Target, an AfsR/SARP family transcriptional regulator from an unclassified Streptomyces: MLGPVRVLGADGQEVPLGPPQQRAVLAVLLLQEGCSISYDALVDAVWDSQPPRYVRNVVQKRVSGLRRFLGDAVDLTRAGGGLRLTA

Starting nanobody, with both chains numbered sequentially: QVQLVESVGGLVQPGDSLRLSCAASGPFFDNLAMAWFRQVPGKEREFVSHITTDGSTVYADSVEGRFTISRDSAKRTVYLQMNTLAPEDTAAYYCAAAVPFRYRGNLLFPYISWGQGTLVTVSS

The predicted pose of the binder on its target:
Amino acid sequence: MLGPVRVLGADGQEVPLGPPQQRAVLAVLLLQEGCSISYDALVDAVWDSQPPRYVRNVVQKRVSGLRRFLGDAVDLTRAGGGLRLTA
Amino acid sequence: QVQLVESVGGLVQPGDSLRLSCAASGPFFDNLAMAWFRQVPGKEREFVSHITTDGSTVYADSVEGRFTISRDSAKRTVYLQMNTLAPEDTAAYYCAAAVPFRYRGNLLFPYISWGQGTLVTVSS
Repeated sequence: MLGPVRVLGADGQEVPLGPPQQRAVLAVLLLQEGCSISYDALVDAVWDSQPPRYVRNVVQKRVSGLRRFLGDAVDLTRAGGGLRLTA
Repeated sequence: QVQLVESVGGLVQPGDSLRLSCAASGPFFDNLAMAWFRQVPGKEREFVSHITTDGSTVYADSVEGRFTISRDSAKRTVYLQMNTLAPEDTAAYYCAAAVPFRYRGNLLFPYISWGQGTLVTVSS
């Protein structure tokens, strides 16, 4: 289970990276940076044993949001039925 | 995985000083930015200070001039020296760590690894 996710700039100001679930998805991908994580493992990390209905759609929406927000700052690729983030 | 363990806090009087430490386990301590946040019950965690990988430091306005963050790479430890403590500094203090990444030419610091928290009480 993740603790809080707080993304700051160098000046200590919080950088808005979208809603809490989107920040949680980013945190999991950063913990696994450079390694593929399956969608099921990602869901378990963000929601534990209580995923929402249609959680795959929620994950895809959050990943799309991260791609739009972060652009070329990260490399977010599909790998083996999962995701990999490289920053 | 980075594990963070804060020192024991304390009960102090207004005007006192207290030094917190946070030991980091795991590899690549020099690649970590380290931060302190604090939390009063019923409120969100408040940024206190962070020290970036290049040694630059930033403080919240409420603590600047009174608190000093520092790090010791040999001991894999970050410190928060808290001087001139006042009752409004009473909080649970949390150490946090981030591996920075670049976004649009700026470094971002995703604090996602946290210690267990340690209570500092300044009597009123």

All structures here are computed, and every effect on binding is a model's judgment of the interface, not a measurement.

## Trial 1

From what the model says, putting glutamate in place of the binder's Phe109, valine in place of Pro110 and lysine in place of Ile112 likely diminishes binding. In the reference (the best design so far), these CDR3 residues cover target Leu8 to Ala10, Leu30, and Val5, Ala27 and Leu31, respectively. The variant has no reliable pose, perhaps because two charges meet nonpolar surface.

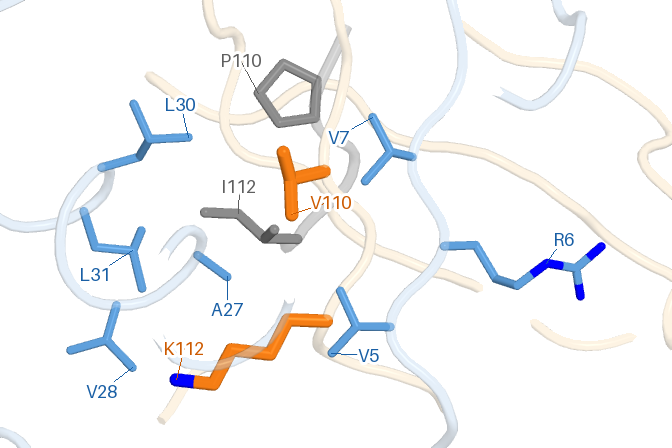
Lys112 and Val110 near target Val5, Ala27, Leu30 and Leu31, with old side chains gray, new ones orange and target residues blue. Here and below, any dashes link polar atoms that lie close in one sampled model; the description keeps to bonds found in a majority of the models.

## Trial 2

With phenylalanine in place of His50 and tryptophan in place of Phe101, the binder is predicted to bind worse. His50 in CDR2 hydrogen-bonds to the backbone of target Ala10, which a phenylalanine ring cannot do. Tryptophan may also crowd Phe101's site against target Leu30 and Ala87, though the placement is uncertain.

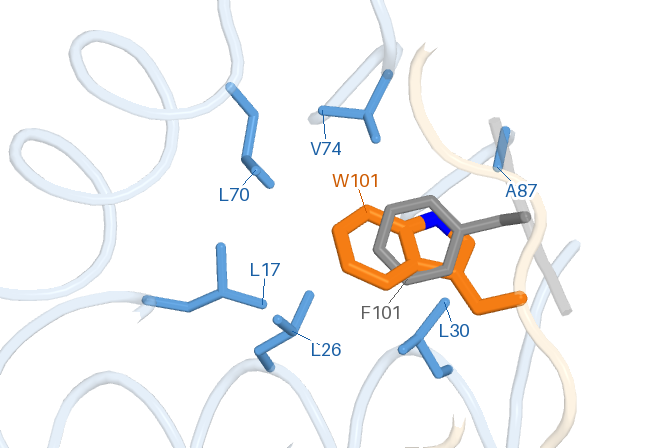
Trp101 near target Leu26, Leu30 and Ala87.

## Trial 3

Asparagine in place of Val58, arginine in place of Leu108 and phenylalanine in place of Tyr111 leave the modelled hold much looser. The original residues touch target Asp11, Val7 and Val15, and Leu8, respectively. Tyr111 also bonds backbone to backbone with target Arg6, which phenylalanine could preserve. No dependable pose shows what gives way.

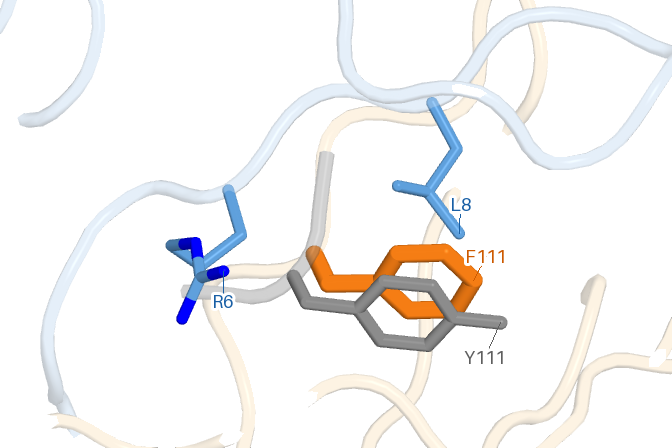
Phe111 beside target Arg6 and Leu8.

## Trial 4

The binder with isoleucine in place of Leu107 and aspartate in place of Pro110 is a weaker predicted hit than the reference. Leu107 only grazes the target, while Pro110 rests on target Leu30. The pose is unresolved, but burying a carboxylate there is probably costly.

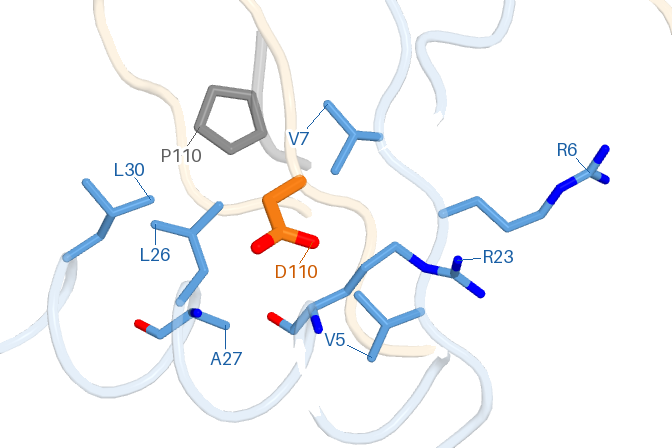
Asp110 near target Val7, Ala27 and Leu30.

## Trial 5

The computed effect of phenylalanine in place of Leu108 and leucine in place of Ile112 is negative. Both stay hydrophobic, so shape may be the problem, against target Val7 and Val15 or around Ala27 and Leu31. The model offers no firm pose to settle it.

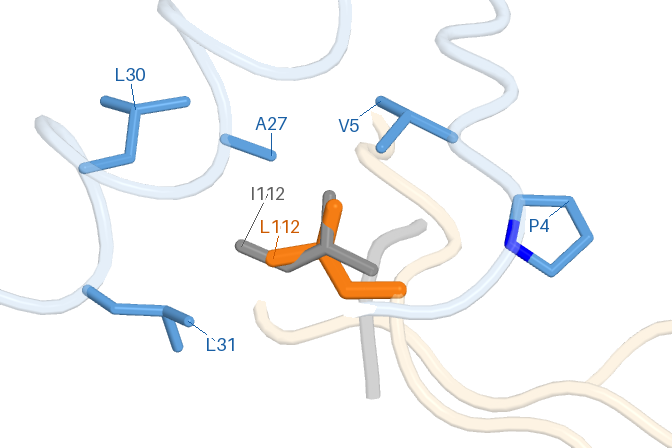
Leu112 near target Val5, Ala27 and Leu31.

## Trial 6

Lysine in place of Leu108, valine in place of Pro110 and leucine in place of Ile112 are a predicted gain for binding, and become part of the reference. Val110 adds target Val7 and Ala27 to proline's Leu30 contact. Leu112 trades target Val5 for Leu2 and gains a backbone hydrogen bond with Gly3. Lys108 keeps only target Val15.

Elsewhere, binder Phe28 and Val99 reach target Leu31 and Leu30, binder Phe37 shifts from target Arg6 to Leu8, and binder Arg45 loses its contacts. Val110 and Leu112 each appeared in a losing variant, so their value seems to depend on their neighbors.

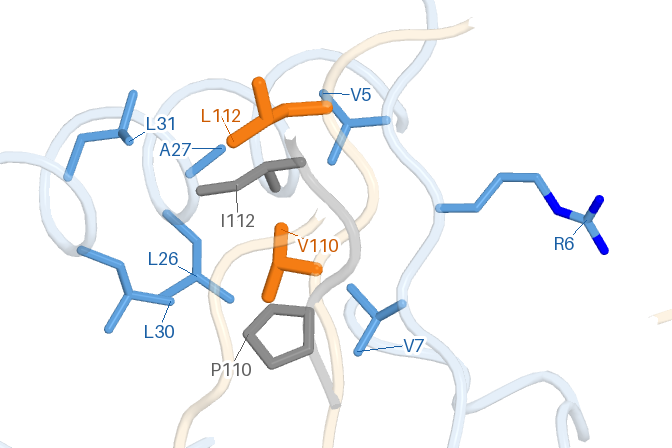
Leu112 and Val110 near target Val7, Ala27, Leu30 and Leu31.

## Trial 7

According to the model, valine in place of Phe28, arginine in place of Lys108 and alanine in place of Phe109 likely diminish binding sharply. No trustworthy pose emerges. Losing two rings plausibly uncovers target Leu31 and Ala10, which Phe28 and Phe109 cover in the reference.

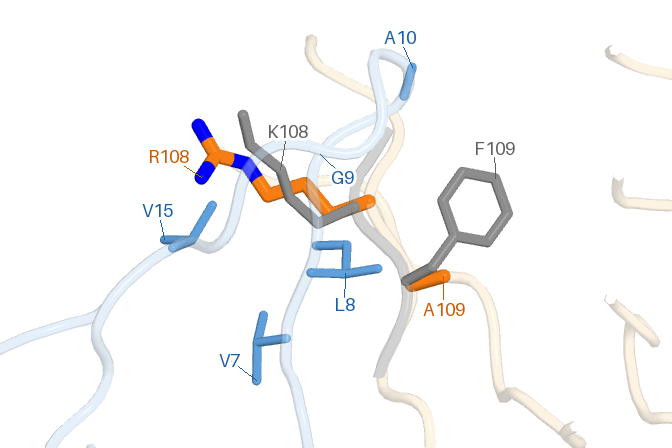
Ala109 and Arg108 near target Leu8, Ala10 and Val15.

## Trial 8

With glycine in place of Val58 and aspartate in place of Asn106, the binder is expected to bind better, and both mutations are kept. Val58 only brushed target Ala10, and neither new residue makes a lasting contact. The benefit may be indirect: binder His50 regains its hydrogen bond to target Ala10, and binder Phe109 again meets target Gly9.

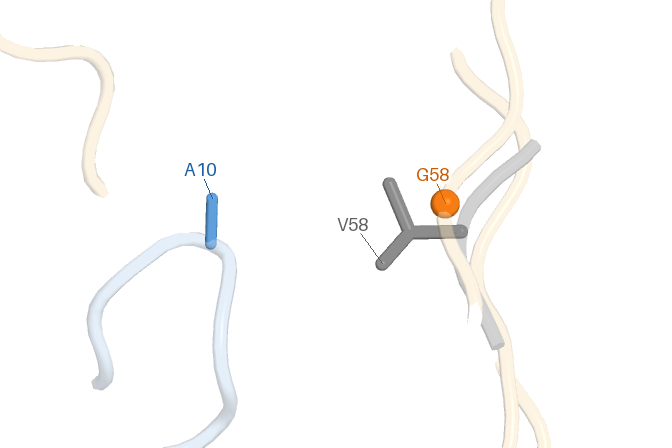
Gly58 near target Ala10.

## Trial 9

Alanine in place of Val110 and leucine in place of Tyr111 leave the predicted hold far looser. Leu111 retains the backbone bond to target Arg6 and the contact with Leu8, but Ala110 only skims the hydrophobic patch that valine filled. Binder His50 also loses target Ala10, while binder Phe101 gains target Val7. Underfilling at 110 is a plausible cause, though it is not tested alone.

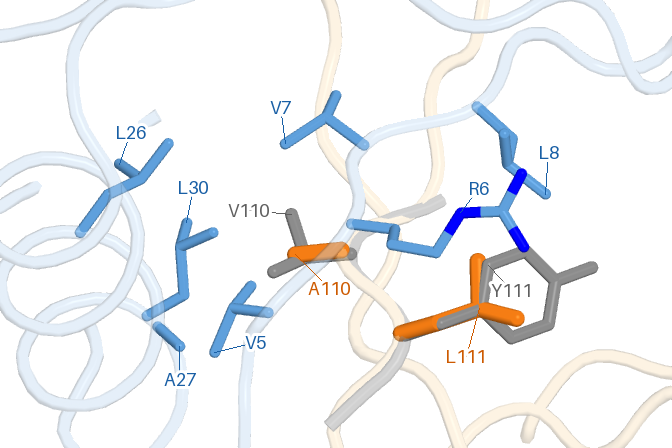
Ala110 and Leu111 near target Arg6, Val7, Leu8 and Leu30.

## Trial 10

The binder with threonine in place of Asn31 and leucine in place of Met34 is a stronger predicted hit, and becomes the reference. Neither CDR1 position steadily touches the target before or after, so contacts do not explain the gain.

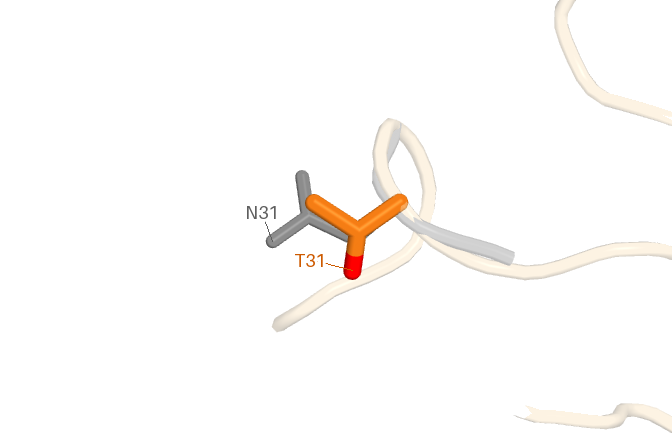
Thr31, with no target residue close enough to draw.

## Trial 11

The modelled effect of tryptophan in place of Phe28 and arginine in place of Phe101 is strongly negative. Phe28 lies on target Leu31, and Phe101 now sits among target Leu26, Leu30 and Leu70. The variant's pose is unclear, but three leucines would offer a charge little compensation for lost water.

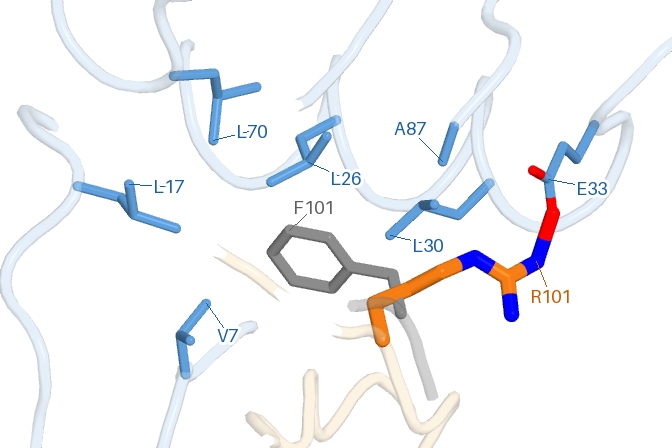
Arg101 near target Leu26, Leu30 and Leu70.

## Trial 12

Tyrosines in place of Phe101 and Phe109 are a large predicted loss for binding, with no convincing pose. Each adds just a hydroxyl, which may lack room or a partner among the target's leucines or against its Gly9 and Ala10.

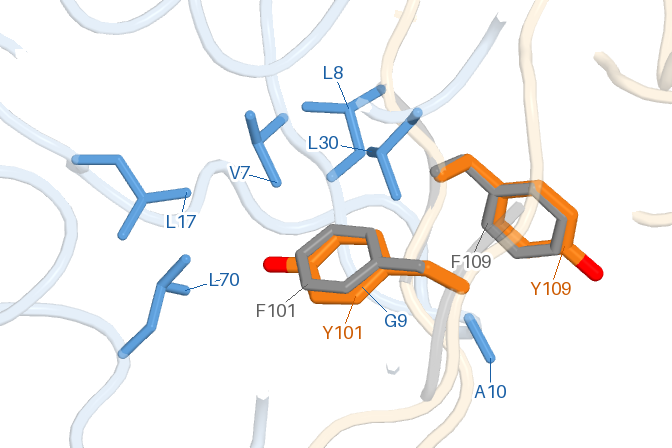
Tyr109 and Tyr101 near target Gly9, Ala10, Leu30 and Leu70.

## Trial 13

From the model's output, phenylalanine in place of Leu32, tyrosine in place of Phe101, isoleucine in place of Arg104 and valine in place of Phe109 likely weaken binding greatly. Leu32 and Arg104 are marginal contacts, so suspicion falls on the two lost phenylalanines, although the variant cannot be placed reliably.

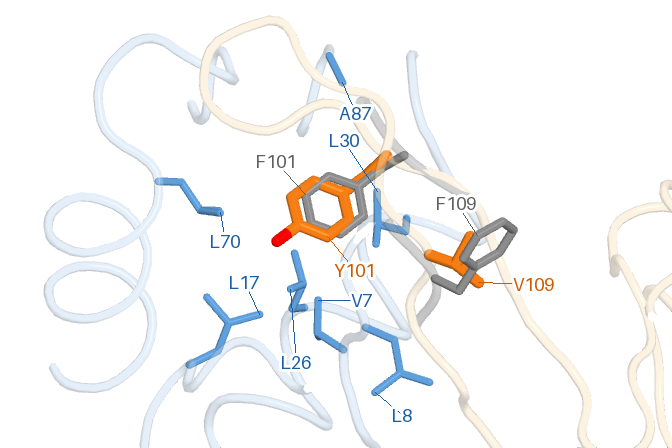
Tyr101 and Val109 near target Leu8, Leu26, Leu30 and Leu70.

## Trial 14

With valine in place of Phe101 and tyrosine in place of Val110, the binder is predicted to bind much worse. Both original residues touch target Leu30, yet their sizes seem not to be interchangeable. Valine may underfill the leucine cluster while tyrosine crowds target Val7 and Ala27, though no secure pose confirms this.

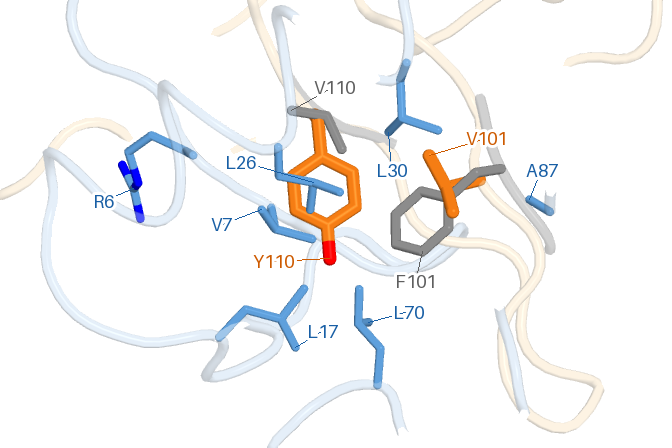
Tyr110 and Val101, laid onto the reference's pose, near target Val7, Leu26, Leu30 and Leu70.

## Trial 15

Lysine in place of Arg102, isoleucine in place of Leu107 and arginine in place of Tyr111 leave the computed hold much looser. The first two are conservative changes at the fringe. The pose is indeterminate, but Arg111 would replace a ring on target Leu8 with a positive charge near target Arg6.

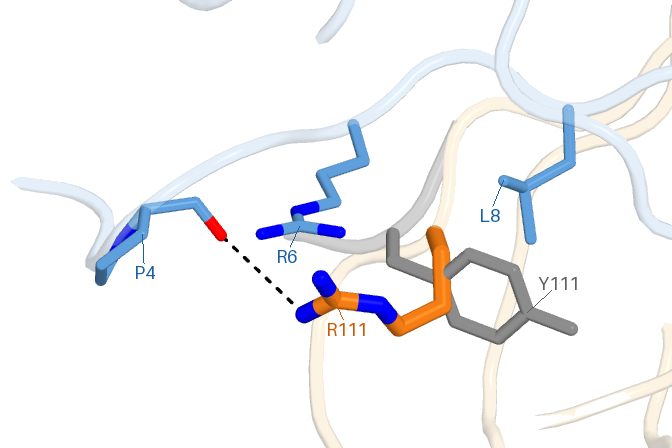
Arg111 near target Pro4, Arg6 and Leu8.

## Trial 16

The binder with tyrosine in place of Phe101, isoleucine in place of Leu107, leucine in place of Phe109 and tyrosine in place of Val110 is a far weaker predicted hit. Three well-packed side chains change at once, including two on target Leu30. Without a credible pose, the blame cannot be divided.

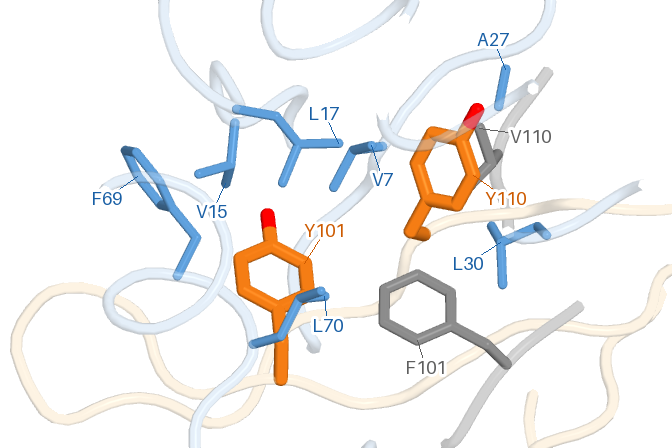
Tyr110 and Tyr101 near target Val7, Ala27, Leu30 and Leu70.

## Trial 17

The predicted effect of tryptophan in place of Tyr103, leucine in place of Arg104, arginine in place of Leu107 and methionine in place of Leu112 is positive, and all four carry forward. Trp103 keeps target Val15 and Leu70, exchanges Ala73 for Leu17, and hydrogen-bonds to the backbone of Leu70 instead of Phe69. Met112 retains leucine's contacts and picks up target Leu2.

Leu104 and Arg107 make little or no contact. Binder Phe101 gains target Ala87, while binder Lys108 leaves target Val15. Fuller hydrophobic packing may explain the improvement, but no mutation is isolated.

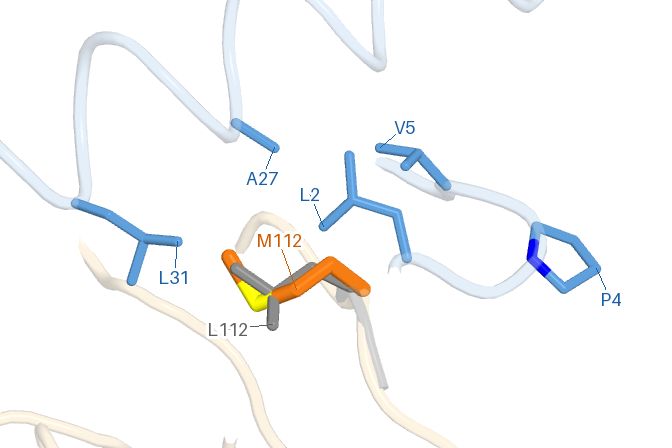
Met112 near target Leu2, Ala27 and Leu31.

## Trial 18

Tyrosine in place of Trp103, proline in place of Val110, phenylalanine in place of Tyr111 and isoleucine in place of Met112 are a large computed loss for binding. Three restore starting residues, plausibly giving up contacts with target Leu17, Val7 and Leu2, but the pose is too uncertain to tell.

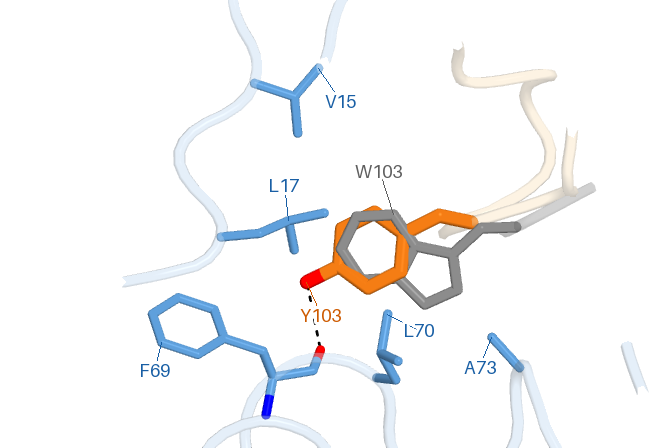
Tyr103 near target Val15, Leu17 and Leu70.

## The resulting design

The best design is that of trial 17, with a confidently modelled interface and far better predicted binding than the start: QVQLVESVGGLVQPGDSLRLSCAASGPFFDTLALAWFRQVPGKEREFVSHITTDGSTGYADSVEGRFTISRDSAKRTVYLQMNTLAPEDTAAYYCAAAVPFRWLGDRKFVYMSWGQGTLVTVSS

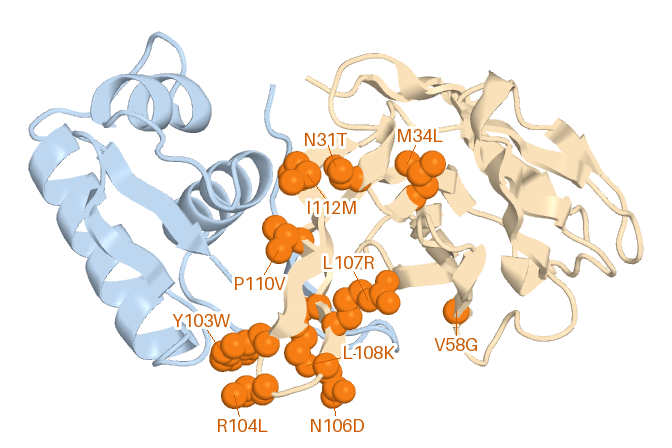
The final complex, target pale blue and binder pale orange, with side chains that differ from the start as orange spheres.

## What the target wants

The predictions favor a CDR3 that combines backbone pairing with closely fitted hydrophobic side chains. Binder positions 109, 111 and 112 bond to the backbone of target Leu8, Arg6 and Gly3, with phenylalanine, tyrosine and methionine as the preferred residues. Phe101 suits the target's Leu26, Leu30 and Leu70 cluster, Trp103 its Val15, Leu17 and Leu70 surface, and the compact Val110 its Val7, Ala27 and Leu30 patch. Outside CDR3, binder Phe28, Phe37, Arg45, Phe47, His50 and Trp114 complete the interface.

Since mutations always come in groups, the cautions are inferences. Avoid charges at binder positions 101 and 109 to 112, a much smaller or larger residue at 110, and replacement of Phe101, Phe109 or Tyr111, even by close relatives. Charge appears better tolerated at the edge, where Asp106, Arg107 and Lys108 sit.